# Editing a minibinder against a Selenomonas DNA methyltransferase

The target is a site-specific DNA-methyltransferase (adenine-specific) from Selenomonas sp., possibly just one domain of it: MAKKTIKKELTGAQDLYNFLFEACNIIRGPVSQDNFKDYITPLLYYKRISDVYDEETQEALKDSGGDEEYASLPEQHRFVIPDGCHWQDVRERSENLGAAIVGAMRQIEIANPDTLYGVLSMFSAQKWTNKAVLNDGKIRDLIEHLSKRKIGQ

The starting design is a 94-residue minibinder: RELTEEEKKDLERRKKELKEYLKEEFEEEGIDVDEMALDLVVDLMYITVLQKRAEESGKEKIFWGSVITGVLPAELYELVLDLSPEEIVEEFLR

Structure prediction before any mutation:
């Protein structure tokens, strides 16, 4: 393998590190360092599910010459994401973001009983709705930060 | 089938090796590494590489089932046994 290619790949790994380190910094303070995974990891899974769906949509649009009805067909996707449960739908909410995340993941789990049942167990409704620990502003900042990068590839 | 205790320990050792590889490389570039952020990187790299290899070998349904149950079956564990830390990073970024 060419040394130039290896160096480029290490730069990509540094970029991922900086991205996730900044996510940690957003919640540092109200959330202790030992608990960062309890908030960040579930969000990464949710975003991953939504990003995979979005990628499948774009591939179906490309294959069909822009046919949006075709791109939304269940056959084009590995998951069902109910209306209002996409990452972007939650991102567009103005308040109660923790409840919106938990609710979206619950609906996604219900819609995908063979593939995604049990995914909600990664979320604690008490943690995500406790505004004394993680208020809407902090959740907003985290969502906007995670939106800068695709996770599902 | 579920992983044996020995296989679970091997996976944790492999994650630690990747973490130490990345830490050394980042510190050479002047980055003061946050251990928790690095743990997240390692976990995301392993999950992503498992997904890619499961898709290439027709095991995608097994992959998504394991994400949900939190139990990594031997079929998926075998997909990463031949990969060094450097190869995990390469495959992740591919």
């Amino acid at each position: 393998m060419a040394k130039k290619t290896i160096k480029k790949e290490l730069t990509g790994a540094q970029d991922l590190y900086n991205f996730l380190f900044e996510a940690c910094n957003i919640i540092r303070g109200p959330v202790s360092q030992d608990n960062f995974k309890d908030y960040i990891t579930p969000l990464l899974y949710y975003k991953r599910i939504s990003d995979v769906y979005d990628e499948e949509t774009q591939e179906a649009l490309k294959d069909s010459g822009g046919d949006e009805e075709y791109a939304s067909l269940p056959e084009q996707h590995r998951f069902v994401i109910p209306d209002g449960c996409h990452w972007q739908d939650v991102r567009e909410r103005s308040e109660n973001l923790g409840a919106a995340i938990v609710g979206a993941m619950r609906q996604i789990e219900i819609a995908n009983p063979d593939t995604l049942y049990g995914v909600l167990s990664m979320f604690s409704a008490q943690k995500w709705t406790n505004k004394a620990v993680l208020n809407d502003g902090k959740i907003r900042d985290l969502i906007e930060h995670l939106s800068k990068r695709k996770i599902g590839q | 089938r579920e992983l044996t205790e020995e296989e679970k320990k091997d996976l944790e050792r492999r994650k630690k090796e990747l973490k130490e590889y990345l830490k050394e490389e980042f510190e050479e570039e002047g980055i003061d590494v946050d251990e928790m952020a690095l743990d997240l990187v390692v976990d995301l790299m392993y999950i992503t590489v498992l997904q890619k290899r499961a898709e290439e070998s027709g095991k995608e349904k097994i992959f998504w089932g394991s994400v949900i149950t939190g139990v990594l079956p031997a079929e998926l564990y075998e997909l990463v046994l031949d990969l060094s830390p450097e190869e995990i990073v390469e495959e992740f970024l591919r």

The site is mostly helical. On the target, it runs from Glu9 through Leu16, Tyr17 and Phe21, continues along Lys37, Tyr45 and Arg48, and takes in the region around Arg78 and Leu116. The binder faces it with helices 1, 2, 3 and 5 and the loop after helix 1.

All structures and binding outcomes here come from computation, and none has been measured. Each round edits the template, meaning the best design so far.

## Round 1: Glu29Ser/Leu38Met

Glu29Ser/Leu38Met is predicted to be about equivalent to the template. In binder helix 1, Glu29 only grazes target Gln14, and serine stays similarly peripheral, near Lys7 and Gln14. In helix 2, methionine rests against target Tyr17 more fully than leucine does. That extra packing brings no clear benefit in this pair, so neither edit is kept.

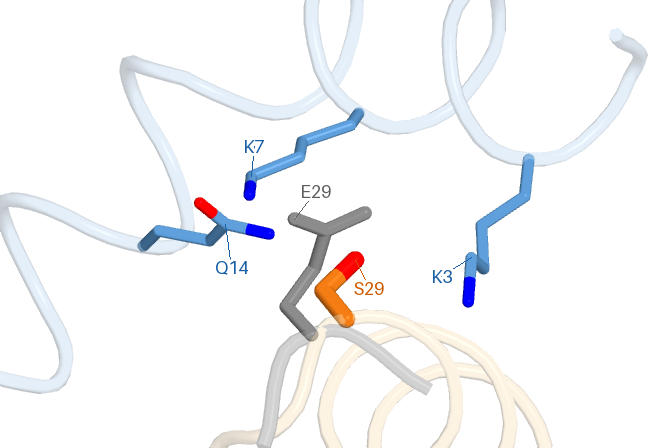
Glu29Ser with target Lys3, Lys7 and Gln14; in the close-ups, the old side chain is gray, the new one orange and the target's residues blue. Here and below, any dashes link polar atoms that lie close in one sampled model; the text follows the consensus of the predictions, so the two can differ.

## Round 2: Val33Tyr

Val33Tyr underperforms the template by a wide margin in the prediction. Binder Val33 sits in the loop, just brushing target Tyr17. With tyrosine there, the complex cannot be modelled confidently. A large ring may crowd the loop, though there is no reliable structure to confirm it. Valine stays.

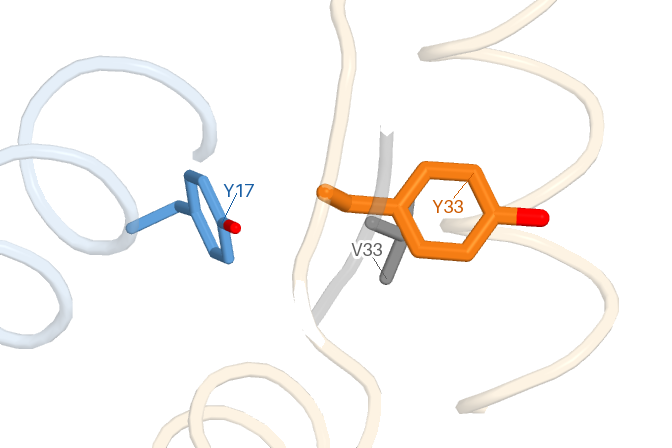
Val33Tyr beside target Tyr17.

## Round 3: Asp43Val

When Asp43Val is applied, binding is expected to weaken. The aspartate in binder helix 2 forms a salt bridge with target Lys37, whereas valine makes only glancing contact with target Thr41 and Tyr45. Giving up a charge pair for so little packing is the likely cost, and the edit is dropped.

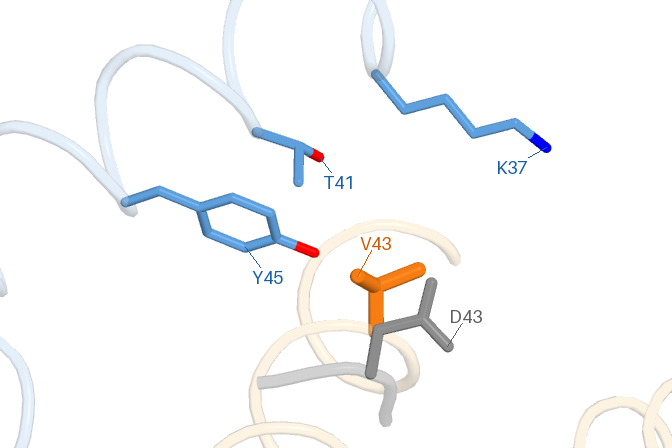
Asp43Val with target Lys37, Thr41 and Tyr45.

## Round 4: Thr48Gln

The Thr48Gln form is predicted to perform on a par with the template. Threonine in binder helix 2 hydrogen-bonds to target Arg48, and the longer glutamine lies against that arginine instead. One kind of contact seems able to stand in for the other. The template keeps threonine.

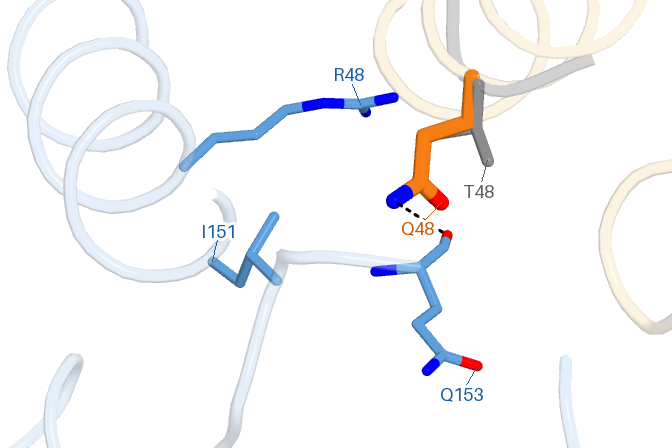
Thr48Gln with target Arg48, Ile151 and Gln153.

## Round 5: Leu22Ser

In the model, Leu22Ser appears to leave the binder far worse at binding. Leu22, in binder helix 1, has only marginal contact with target Ala13, yet the serine variant has no dependable binding pose. So small a contact doesn't explain the result. The leucine, which stays, may support the binder's own helix packing.

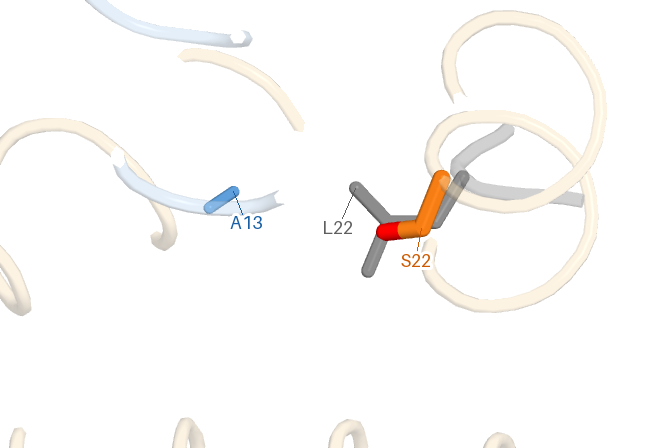
Leu22Ser near target Ala13.

## Round 6: Glu29Gln/Asp34Leu

Against the template, Glu29Gln/Asp34Leu comes out roughly equivalent in predicted binding. Binder position 29 still only skims target Gln14. In the binder loop, Asp34 has a backbone hydrogen bond to target Tyr17, leans on Phe21 and forms a salt bridge with Arg28.

Leucine keeps the Tyr17 and Phe21 interactions but exchanges the salt bridge for packing on target Cys24. This could be an even trade, although the second edit complicates that reading. Neither is carried forward.

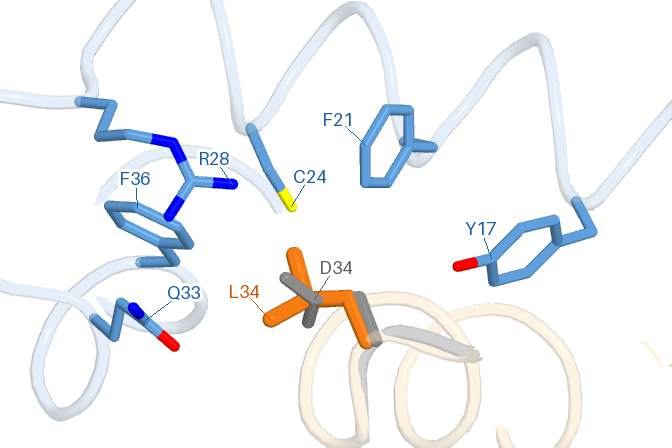
Asp34Leu with target Tyr17, Phe21, Cys24, Arg28, Gln33 and Phe36.

## Round 7: Leu44Phe

Leu44Phe is predicted to outperform the template by a wide margin. Leucine in binder helix 2 sits against target Leu16. Phenylalanine holds that contact and also reaches the target's Leu44, Arg48 and Ile151, while binder Trp64 picks up target Ile49.

The ring probably fills a largely nonpolar space that leucine leaves partly empty. Arginine can contribute to such a surface because much of its side chain is hydrocarbon. The Phe44 design becomes the template.

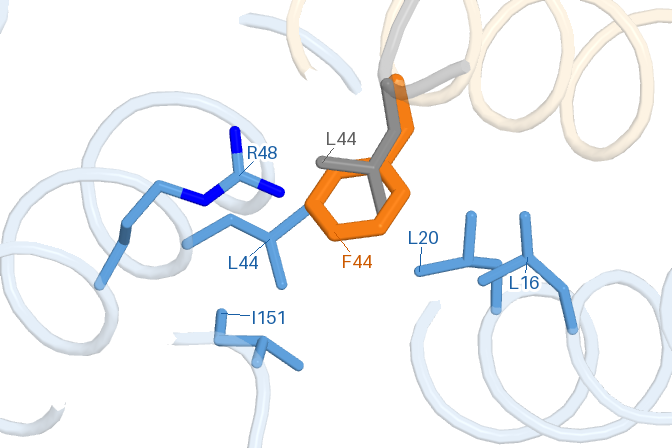
Leu44Phe with target Leu16, Leu20, Leu44, Arg48 and Ile151.

## Round 8: Asp34Gln

With Asp34Gln, binding should weaken sharply, according to the model. Glutamine in the binder loop preserves the backbone bond to target Tyr17 and the packing on Phe21, but loses the Arg28 salt bridge. Binder Phe44 also slips off target Arg48.

Leucine gave up the same bridge in round 6 without a net penalty, so charge alone is an incomplete explanation. Glutamine may suffer because it lacks leucine's compensating contact with target Cys24, though the two were tried in different backgrounds. Asp34 stays.

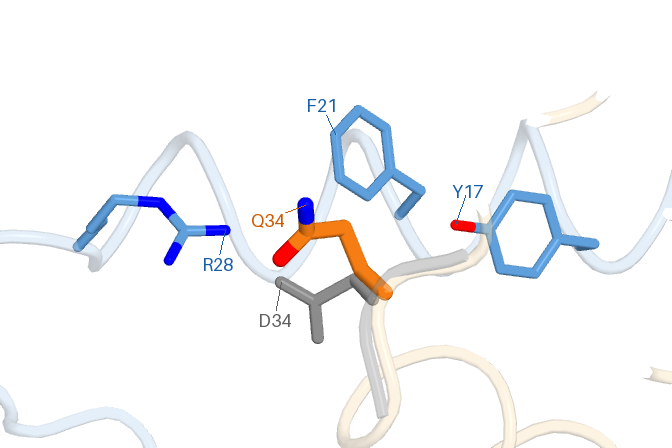
Asp34Gln with target Tyr17, Phe21 and Arg28.

## Round 9: Ile68His

The Ile68His form performs better than the template in the prediction. Isoleucine in binder helix 3 lies against target Leu116, Gly118 and Val119. Histidine retains these, adds packing on target Tyr45 and Met122, and hydrogen-bonds to Tyr45 and the backbone of Tyr117. Binder Trp64 also engages Tyr45.

A ring that both packs and hydrogen-bonds plausibly suits this mix of nonpolar side chains and accessible backbone. The gain comes despite some losses, including the salt bridge from binder Glu60 to target Arg78. His68 joins Phe44 in the template.

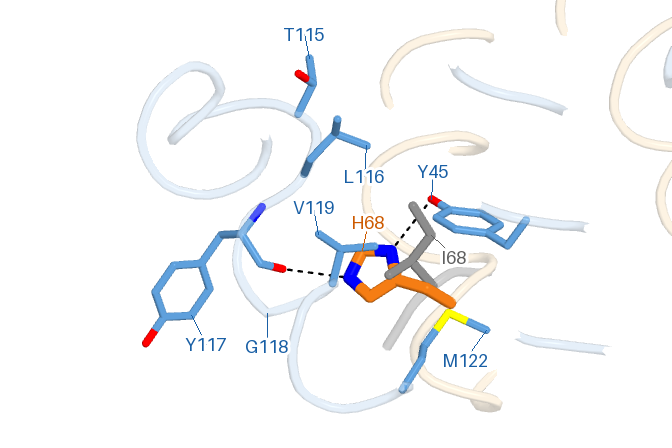
Ile68His with target Tyr45, Thr115, Leu116, Tyr117, Gly118, Val119 and Met122.

## Round 10: Phe26Glu

Phe26Glu appears to make the modelled binder much worse at binding. Phe26, in binder helix 1, covers target Ala13, Gln14 and Tyr17, and with glutamate no confident complex emerges. A carboxylate is costly to bury and is probably a poor substitute for a ring on this uncharged patch. Phenylalanine stays.

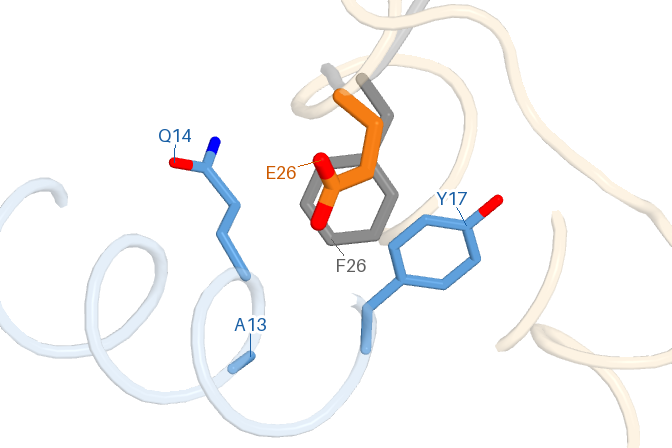
Phe26Glu with target Ala13, Gln14 and Tyr17.

## Round 11: Ile47Glu

Ile47Glu and the template are about equivalent in predicted binding. Either side chain in binder helix 2 sits at the fringe of target Arg48, and glutamate forms no salt bridge with it. Binder Phe44 regains Arg48, while Trp64 and His68 lose their hydrogen bonds to target Tyr45. Placing opposite charges near each other seems insufficient here, and the edit is not kept.

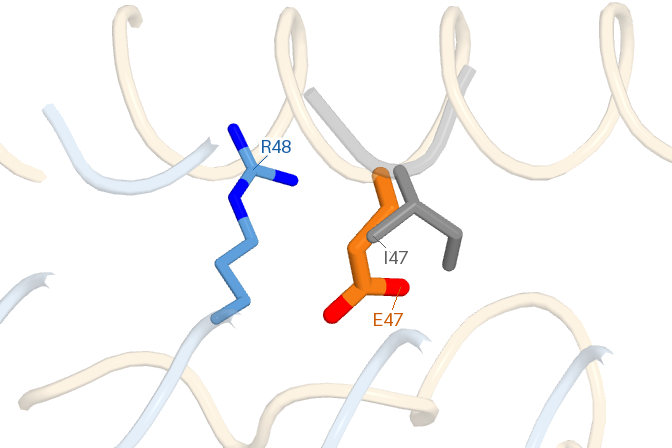
Ile47Glu beside target Arg48.

## Round 12: Val33Ala

Val33Ala roughly matches the template in the computed comparison. Alanine in the binder loop settles against target Tyr17, which valine only brushes. Together with round 2, this suggests a position that accepts small side chains but has little room for a large ring. The template is unchanged.

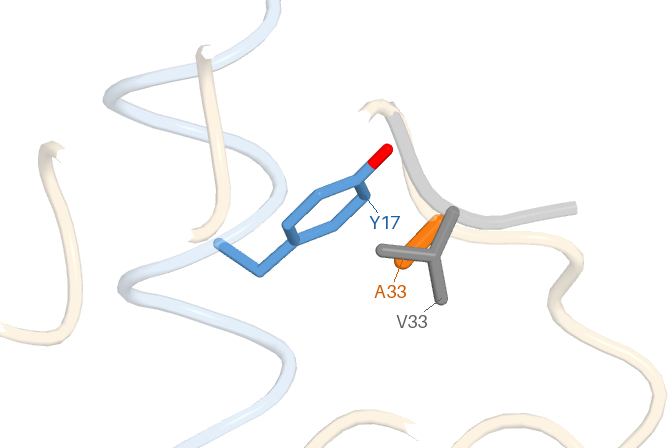
Val33Ala beside target Tyr17.

## Round 13: Met45Lys/Val67His

When Met45Lys/Val67His is applied, predicted binding weakens greatly. Met45, in binder helix 2, rests on target Ala13 and Leu16, whereas lysine keeps only a faint contact with Leu16. In helix 3, histidine sits on target Tyr45 as valine does. Binder Phe44 also loses target Leu44, and the hydrogen bonds from binder Thr48 to Arg48 and His68 to Tyr45 disappear.

A charge on a nonpolar patch is a plausible cause, but neither edit is tested alone. Both are dropped.

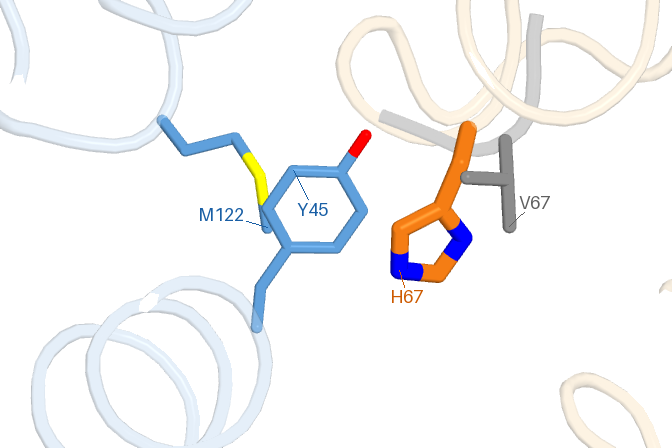
Val67His with target Tyr45 and Met122.

## Round 14: Ile47Glu/Glu90Arg

The Ile47Glu/Glu90Arg form is expected to bind about as well as the template. This time binder Glu47 hydrogen-bonds to target Tyr45. In binder helix 5, Glu90 sits against the like-charged target Glu9, and arginine turns that pairing into a salt bridge.

Since Ile47Glu alone is also neutral, the charge reversal seems to add little here, perhaps because water competes for the charged groups. Neither edit is adopted.

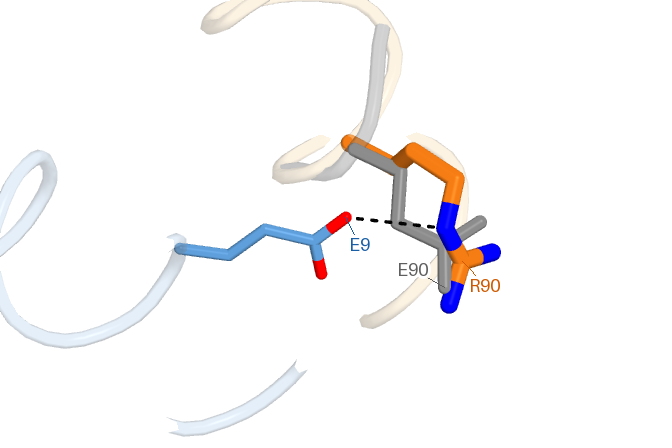
Glu90Arg beside target Glu9.

## Round 15: Phe44Trp/Glu90Arg

In the model, Phe44Trp/Glu90Arg appears to leave the binder better at binding. In this template, binder Phe44 contacts target Leu16, Leu44 and Ile151. Tryptophan keeps the leucines and reaches target Tyr45 and Arg48 in place of Ile151. Binder Arg90 again pairs with target Glu9.

The binder's Glu60 recovers its salt bridge to target Arg78, while Asp43 loses its bridge to Lys37, which suggests that bridge is not always needed. The broader ring may span the site better, but tryptophan is never tried alone, so the credit belongs to the pair. Both edits enter the template.

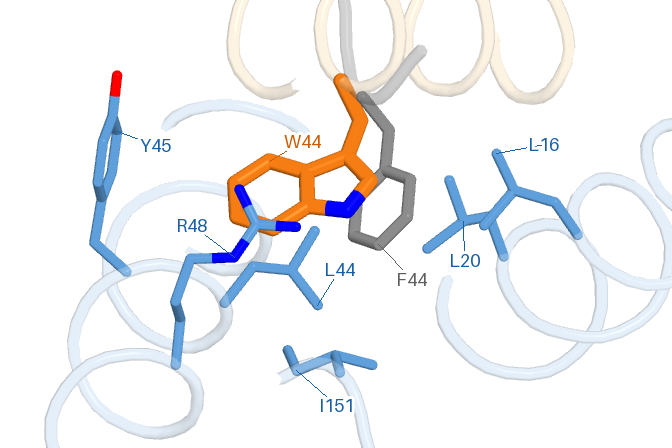
Phe44Trp with target Leu16, Leu20, Leu44, Tyr45, Arg48 and Ile151.

## Round 16: Ala37Gly

Ala37Gly is predicted to be weaker than the template. Alanine in binder helix 2 nestles against target Tyr17 and Phe21, while glycine hardly reaches Tyr17. Nearby, binder Ile31, Asp34 and Leu40 lose contacts with target Tyr17, Arg28 and Ile40, respectively. Removing the methyl group likely leaves a gap and may loosen the helix. Alanine stays.

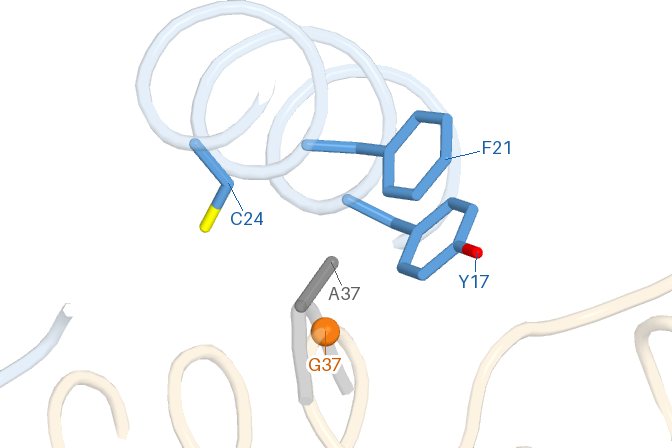
Ala37Gly with target Tyr17, Phe21 and Cys24.

## The resulting design

The best design overall carries Leu44Trp/Ile68His/Glu90Arg: RELTEEEKKDLERRKKELKEYLKEEFEEEGIDVDEMALDLVVDWMYITVLQKRAEESGKEKIFWGSVHTGVLPAELYELVLDLSPEEIVREFLR

It is predicted to bind far better than the starting design, with a confidently modelled interface.

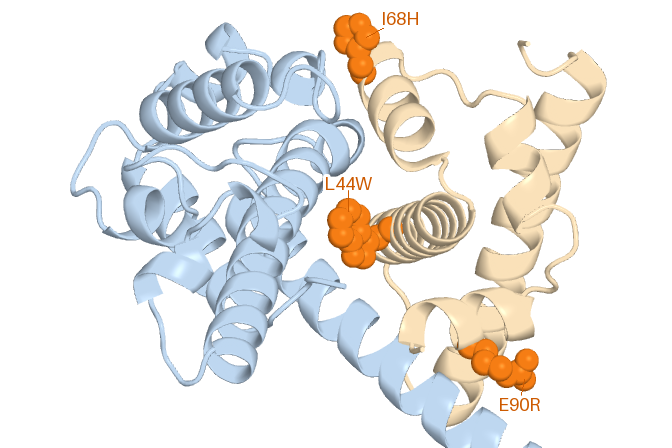
The whole final complex, with the target in pale blue, the binder in pale orange and the side chains that differ from the start as orange spheres.

## What this target wants from a binder

The predictions favor an aromatic ring at binder position 44, spanning target Leu16, Leu44 and Arg48. At position 68 they favor histidine, which offers both packing and hydrogen bonding near target Gly118, although its exact partners shift between models.

Around target Ala13, Leu16, Tyr17 and Phe21, they favor snug nonpolar cover from binder Phe26, Ala37 and probably Met45. Binder Leu22 also seems worth keeping despite its slight contact, and Trp64 packs broadly in the final model, though it is never varied.

Charge pairs depend on context. Aspartate at binder positions 34 and 43 fares better than glutamine and valine, respectively, while Arg90 shows no benefit of its own. Positions 29, 47 and 48 tolerate the replacements tried.

The predictions argue against bulk at binder position 33, serine at 22, glycine at 37, and charged side chains on the target's nonpolar patch.